Interviewer: The target is Dixin-A-like, from Euteleostomi.
Target sequence: MSHSQSTPVMGSSNSSTKVLYFTDRSLTPFMVTLPKSLGEVTLRDFRAAIGQEGSPRYHFKALDPEFGTVKEEVFHDEDIIPGWEGKIVAWVEEDHGSI
Starting minibinder, 78 residues: GELLSEDELEDLADRFEDAMFEFLAEQAGVDVDDLDLDDLDDEQWWLYDAFWDGFLWFYGDYIDEDFARRLRRRLRRR

The two are predicted to dock like this:
Amino acid sequence: MSHSQSTPVMGSSNSSTKVLYFTDRSLTPFMVTLPKSLGEVTLRDFRAAIGQEGSPRYHFKALDPEFGTVKEEVFHDEDIIPGWEGKIVAWVEEDHGSI
Amino acid sequence: GELLSEDELEDLADRFEDAMFEFLAEQAGVDVDDLDLDDLDDEQWWLYDAFWDGFLWFYGDYIDEDFARRLRRRLRRR
């Protein structure tokens, strides 16, 4: 049982996460905002938002307290995407089977 | 083919920089002429850093760290 009255929150949209992602197919990155808090965004949410095709690989910028900035690959749709400084930064690489 | 020449990298970096300025202006809803690297706000600075992190991620295998660091410092000071 929690506070489930209609929340009259002023300044709404504080449960969202900005996502900056880069792909092989464009010189410029893309930015989207997902209606979920950091720590709740799954790979499935990310894939749905960017509308990708094929079987790309996904890497995400993450901060390790001991090792600094690391690149974390995420494989499973139900996995939570790591955040970096309050946002998601992603690299989407198409598995291009040329030659 | 693992290495790009420095000329090819500088051309690519110039094109990235132009695209970055257009991206920052569009995101911020301001004129491109108002984008001064000495006067970026916190959100623009975050985007600027993230933009170049992505560049180094996709092209870093083709450049050395010293070139990448020089490029990033040069752009920040402008």
Both the structures and the binding effects discussed here are computed predictions, not measurements. The first mutant carries two substitutions in the binder's second helix, E43Q and W46S. How does it do?

Designer: It is inferior by the score, so the starting design stays the best design so far. Before the change, E43 forms salt bridges with the target's K18 and K87, while W46 lies against L20, K87 and V89. The model can't place either new side chain with confidence. Q43 has no charge to offer the lysines and S46 is far smaller than tryptophan, so both losses probably matter, but the pair can't be separated.

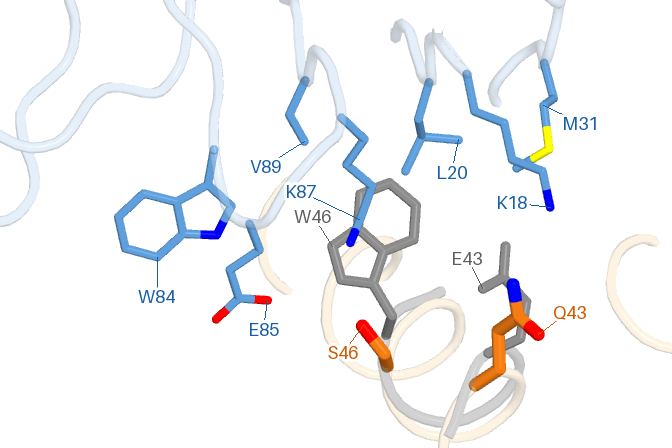
Close-up of E43Q and W46S, with the old side chains in gray, the new ones in orange, and the target's K18, L20, M31, W84, E85, K87 and V89 in blue. In every panel, a dashed line is a polar contact in that particular model; the description keeps to bonds found in a majority of the models.

Interviewer: Next is R15A, in the first helix. What does cutting that side chain down do?

Designer: Predicted affinity is lower, and the starting design is kept. R15 makes only a light contact with the target's L27, in a loop. A15 has no reliably predicted position at the interface. Alanine is short and uncharged, so it probably gives up what little reach the arginine has, though such a thin contact hardly explains the drop.

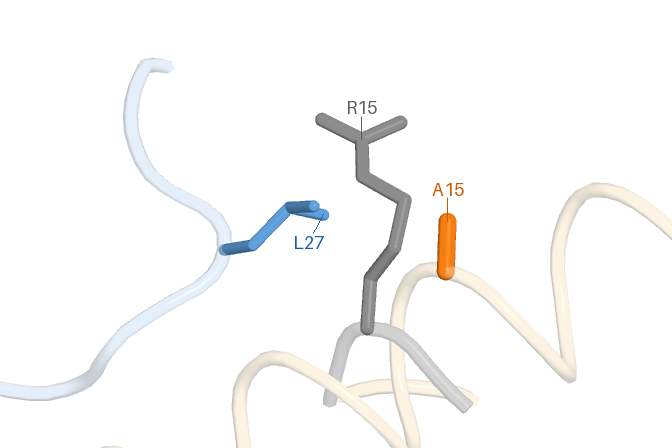
Close-up of R15A beside the target's L27.

Interviewer: D53N, in the second helix, swaps an acid for its neutral look-alike. Does the charge matter?

Designer: It seems to: the substitution is predicted to be harmful, and D53 stays. D53 forms a salt bridge with the target's K61, a strand residue. Asparagine is nearly the same size but neutral, so the likeliest reason is the lost attraction to that lysine. The predicted pose of N53 is too uncertain to show what replaces it.

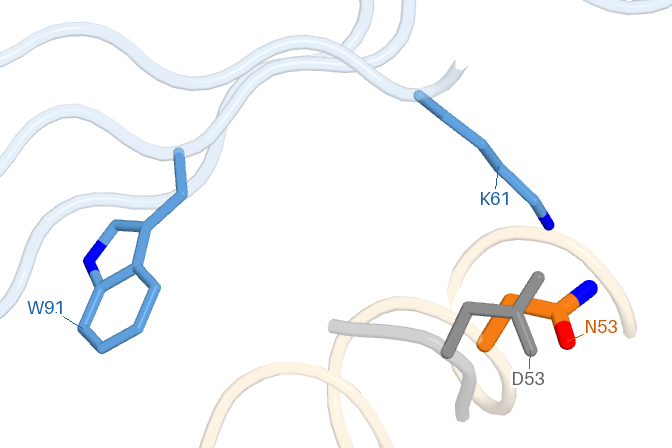
Close-up of D53N near the target's K61 and W91.

Interviewer: A50F puts a large aromatic ring where the second helix has a small alanine. Is there room for it?

Designer: The mutant underperforms in silico, so alanine remains in the best design so far. A50 just brushes the target's L20 and F22. A greasy ring might be expected to suit such neighbors, but F50 isn't placed with confidence. Its bulk may be the trouble, and the contacts can't confirm that.

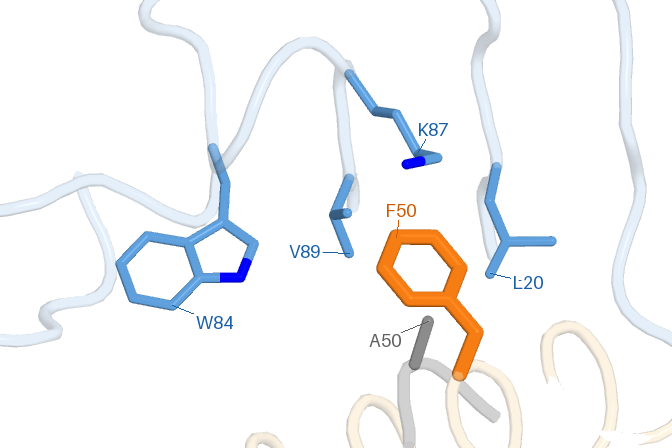
Close-up of A50F with the target's L20, W84, K87 and V89.

Interviewer: Back to position 15, this time with R15I. Could a greasy side chain do better against a leucine?

Designer: It is expected to hurt, and R15 is retained. The arginine's light touch on the target's L27 gives way to an isoleucine with no dependable placement. I15 is bulkier than alanine and hydrophobic like L27, yet it still falls short. Perhaps the long, charged side chain is what counts here, although no charged partner is seen.

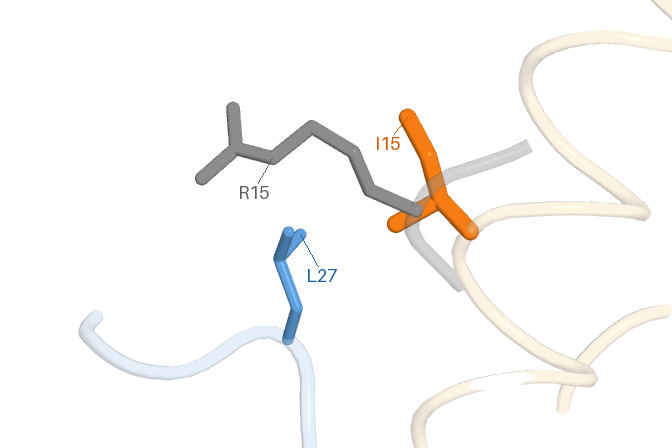
Close-up of R15I beside the target's L27.

Interviewer: The next mutant pairs R15Q with W46E, one substitution in each helix. What is the result?

Designer: It ranks below the best design so far, which is unchanged. R15 grazes the target's L27, and W46 covers L20, K87 and V89. Neither Q15 nor E46 gets a trustworthy pose. Glutamate could in principle attract K87, but it lacks the broad aromatic surface that tryptophan lays over L20 and V89, a plausible cause of the loss. How much R15Q contributes is unknown.

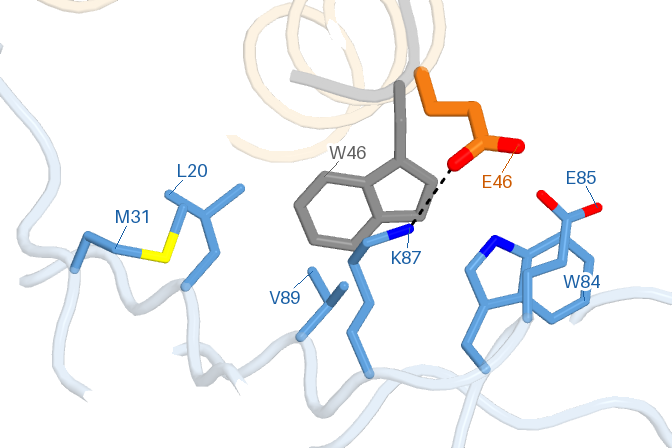
Close-up of W46E with the target's L20, M31, W84, E85, K87 and V89.

Interviewer: R15K keeps the positive charge at position 15. Does that make a difference?

Designer: It is predicted to be harmless, roughly level with the best design so far. With no gain, it isn't carried forward. K15 touches the target's L27 as lightly as R15 does. Lysine is also long and positively charged, which probably explains why it is tolerated where alanine and isoleucine are not.

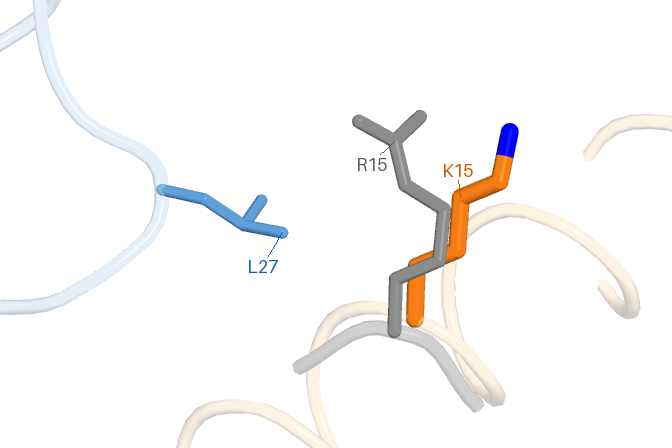
Close-up of R15K beside the target's L27.

Interviewer: Now F23V in the first helix, together with D53Y in the second. What do the predictions say?

Designer: Predicted affinity is much lower, and both original residues stay. F23 packs against the target's L20 and M31, and D53 pairs with K61. Neither replacement is confidently positioned. Valine has less surface than phenylalanine, and tyrosine lacks aspartate's negative charge, so each could plausibly hurt. The mutant doesn't show which does more.

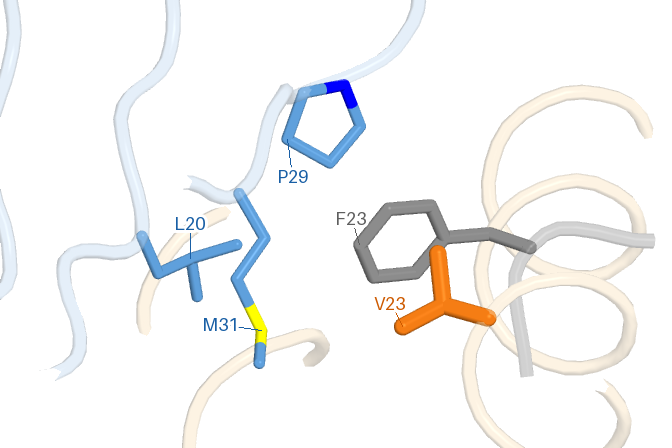
Close-up of F23V with the target's L20, P29 and M31.

Interviewer: Position 50 returns with A50N, a modest polar side chain in place of alanine. How does it compare?

Designer: It outperforms the starting design in silico by a wide margin and becomes the best design so far. A50 only skims L20 and F22, whereas N50 forms a hydrogen bond with the target's K61. That new polar contact is the likely source of the gain, which comes even though F16 loses its packing on L27. Every mutant from here on carries N50.

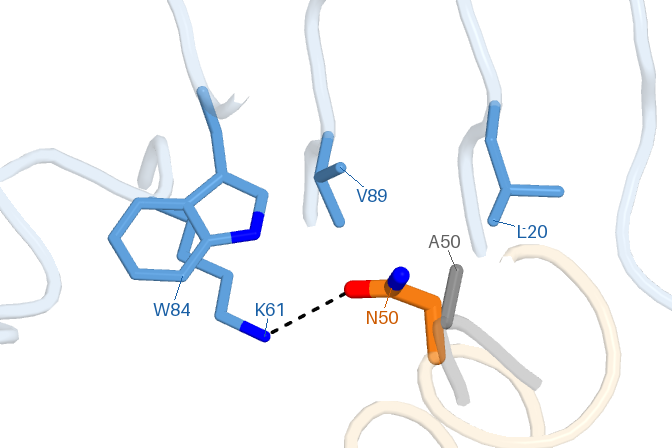
Close-up of A50N with the target's L20, K61, W84 and V89.

Interviewer: With N50 in place, F23M trades a ring for a flexible hydrophobic chain. Is that a fair exchange?

Designer: Not by these predictions: the mutant is far inferior by the score, and F23 stays. F23 now lies against the target's L20, T28 and P29, but M23 packs only on M31. Methionine is hydrophobic too, so the flat aromatic ring may be what suits this patch. Elsewhere, the salt bridge between E43 and K87 is lost as well, which may add to the damage.

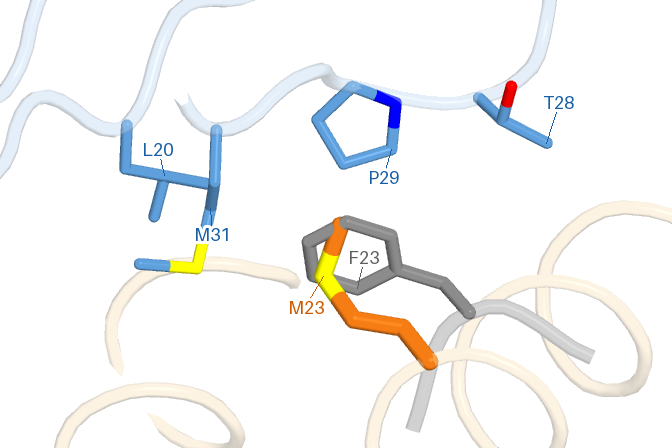
Close-up of F23M with the target's L20, T28, P29 and M31.

Interviewer: Y59F, in the second helix, removes just one hydroxyl group. What follows?

Designer: Predicted affinity falls sharply, so Y59 is kept. The contact at this position hardly changes, since both Y59 and F59 pack on the target's L27. The visible difference is elsewhere, where E43 no longer forms its salt bridge with K87. The contacts don't show how losing a hydroxyl would cause that, so the size of the drop is unexplained.

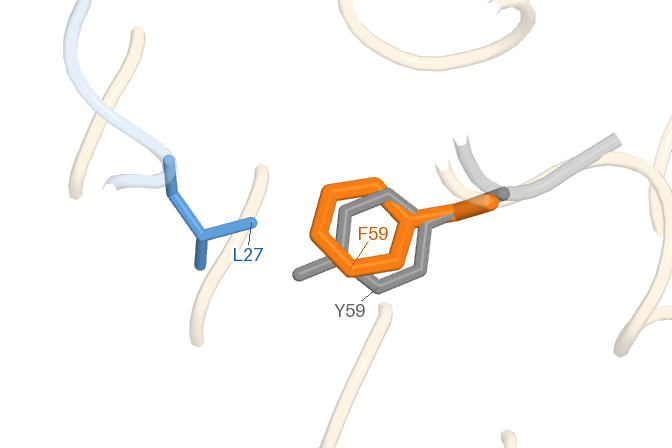
Close-up of Y59F beside the target's L27.

Interviewer: Next come L12I in the first helix and W57A in the second, made together. How do they fare?

Designer: The pair is predicted to be strongly harmful, and the best design so far stands. L12 packs on the target's L27, a contact I12 doesn't hold. W57 spans H59, K71 and W91, while A57 keeps only W91. Losing the big aromatic surface at 57 is a likely reason, but L12I could share the blame.

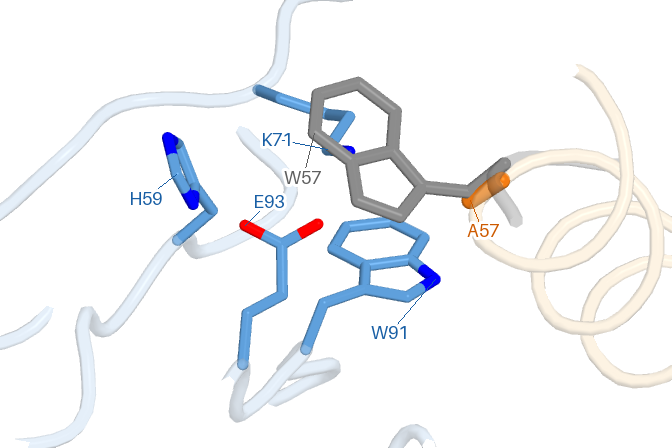
Close-up of W57A with the target's H59, K71, W91 and E93.

Interviewer: R15Q comes back, now paired with D53N. Does the improved background rescue them?

Designer: No, the mutant underperforms in silico by a large margin, and neither substitution is kept. R15 now packs on the target's L27, but Q15 merely grazes it. D53 has its salt bridge with K61, while N53 makes only slight contact with K61 and W91. The missing negative charge at 53 probably matters, as it seemed to when D53N was made alone. The salt bridge from E43 to K87 disappears too.

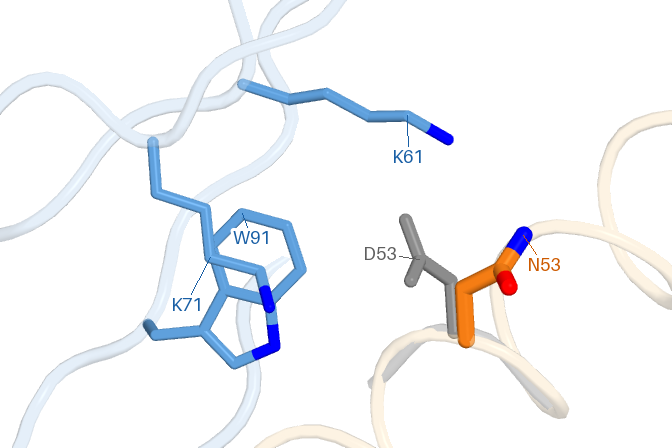
Close-up of D53N with the target's K61, K71 and W91.

Interviewer: Y59P places a proline in the second helix. What happens?

Designer: It is expected to hurt badly, and tyrosine stays. Y59 packs on the target's L27, but P59 has no lasting contact. Proline tends to disrupt helices, so the disturbance may spread: L12 leaves L27, W57 leaves H59, and E43 loses its salt bridge with K87. A new hydrogen bond from N50 to W84 doesn't make up for this.

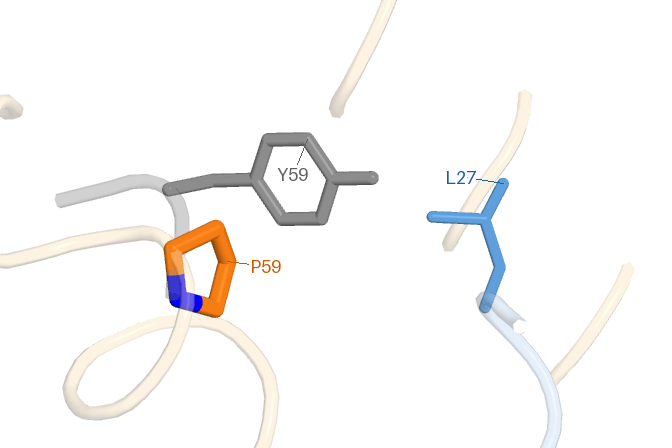
Close-up of Y59P beside the target's L27.

Interviewer: Now D7E in the first helix, with W57Y in the second. Is tyrosine a workable stand-in for tryptophan?

Designer: By the score, this mutant is on a par with the best design so far, so it isn't adopted. Residue 7 has no steady contact with the target in either form. W57 packs on H59, K71 and W91. Y57 still packs on K71 and W91, adds E93, and forms hydrogen bonds with H59 and E93. Tyrosine is both aromatic and polar, which probably lets it replace tryptophan here.

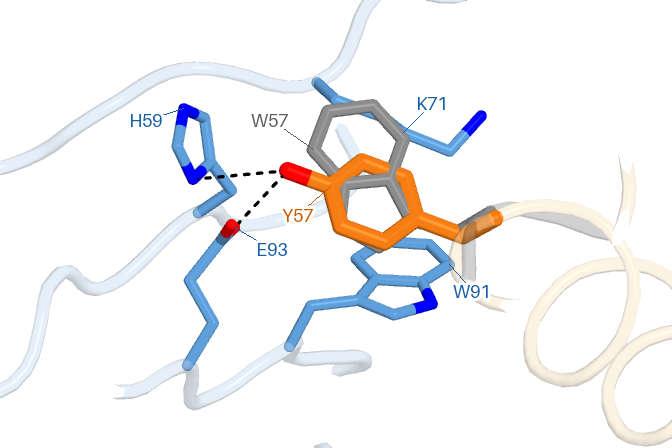
Close-up of W57Y with the target's H59, K71, W91 and E93.

Interviewer: A19V and E43D are both small changes, one in each helix. Are they small in effect?

Designer: No, predicted affinity is far lower, and both are dropped. V19 keeps the contact of A19 with the target's L27 and adds T28. D43, however, only grazes K87, where E43 forms a salt bridge. Aspartate is shorter than glutamate, so insufficient reach is a reasonable guess, though A19V isn't cleared of blame.

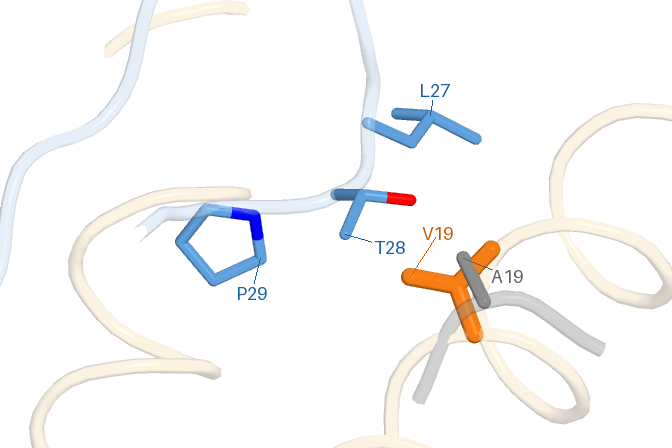
Close-up of A19V with the target's L27, T28 and P29.

Interviewer: The next mutant, E43Q with D53F, removes two acids from the second helix. What is the verdict?

Designer: It is much inferior by the score, and both acids stay. E43 bridges to the target's K87 and D53 to K61. Q43 finds a hydrogen bond with K18 instead, while F53 has only faint contact with K61 and W91. Two negative charges facing lysines are gone, which likely accounts for much of the loss, in unknown shares.

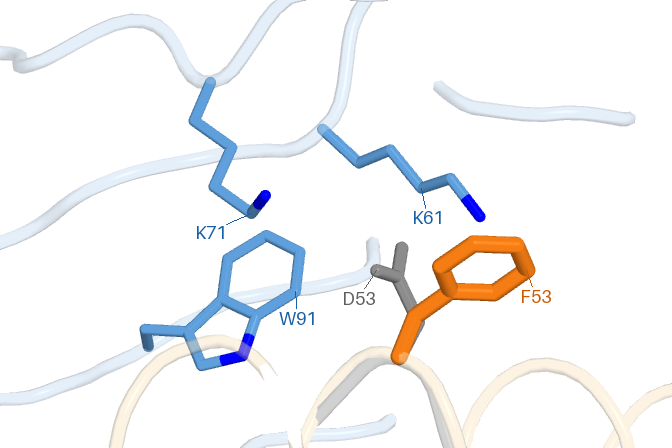
Close-up of D53F with the target's K61, K71 and W91.

Interviewer: F23W with E43R enlarges one aromatic and reverses one charge. Does either help?

Designer: Together they are predicted to be very harmful, so neither is retained. W23 keeps the contacts of F23 with the target's L20, T28 and P29, and gains M31. R43 has no steady contact where E43 paired with K87, presumably because two positive charges repel. L12, R15 and F55 also come away from L27. The larger ring may play a part in that, but this mutant can't tell us.

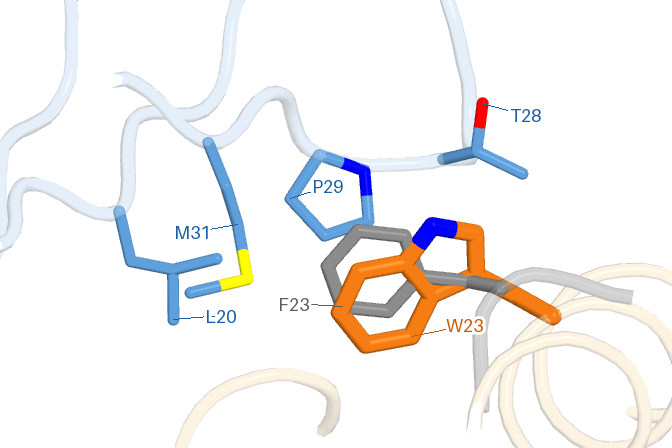
Close-up of F23W with the target's L20, T28, P29 and M31.

Interviewer: W57Y appears again, this time beside F51M, also in the second helix. Does the new partner change the result?

Designer: Yes, this mutant is superior by the score and becomes the best design so far. M51 keeps the packing of F51 on the target's P29. Y57 again packs on K71, W91 and E93 and forms hydrogen bonds with H59 and E93. Since W57Y with D7E was only neutral, F51M may be supplying the gain, perhaps because flexible methionine still suits the proline. It was never tried alone, so that stays open.

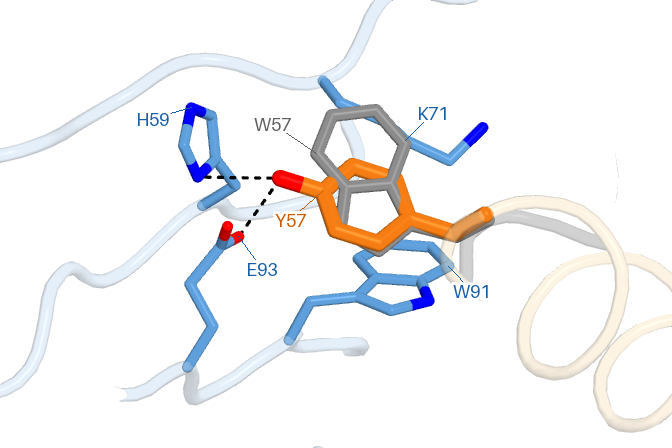
Close-up of W57Y with the target's H59, K71, W91 and E93.

Interviewer: So which design finishes on top, and how does it differ from the start?

Designer: That last mutant is the overall best, with predicted affinity far higher than the starting design's. It carries three substitutions, A50N, F51M and W57Y, and its interface is modelled with confidence.
Final design: GELLSEDELEDLADRFEDAMFEFLAEQAGVDVDDLDLDDLDDEQWWLYDNMWDGFLYFYGDYIDEDFARRLRRRLRRR

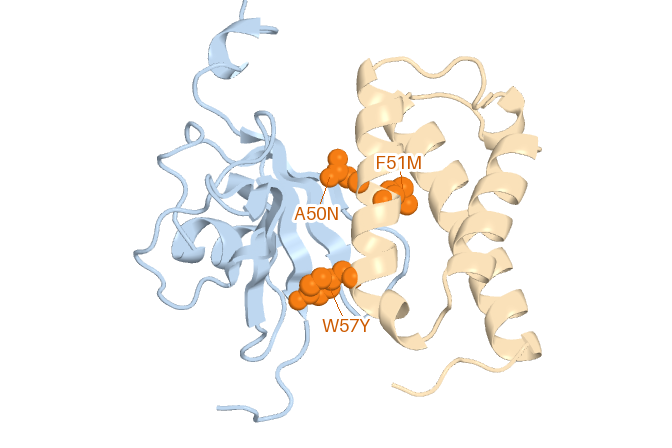
The whole final complex, with the target in pale blue, the binder in pale orange, and the side chains that differ from the start as orange spheres.

Interviewer: What, then, does this target want from a binder?

Designer: The predictions favor a second helix that combines acids with aromatics. At 53, a negative charge facing K61 looks important: asparagine alone is harmful, and the mutants with tyrosine or phenylalanine there also do badly. Glutamate at 43, facing K87, looks valuable too, but its replacements were always tested alongside another change.

Position 50 favors asparagine, which can bond to K61, over alanine or bulky phenylalanine. Position 57 accepts tryptophan or tyrosine against H59, K71 and W91, while alanine appears too small, with the doubt that L12I came with it. A broad aromatic at 46 seems right for L20 and V89, though serine and glutamate were each tried only in pairs. At 51, methionine against P29 is promising but not isolated.

In the first helix, phenylalanine at 23 suits the patch around L20, T28 and P29. Methionine is clearly worse there, and valine and tryptophan fail in company. Position 15, beside L27, favors a long, positively charged chain, either arginine or lysine. Tyrosine at 59 is best left alone, even though its contacts don't fully say why.

What to avoid, then, is neutralizing the acids that face the target's lysines, shrinking the aromatics, or putting proline in the second helix.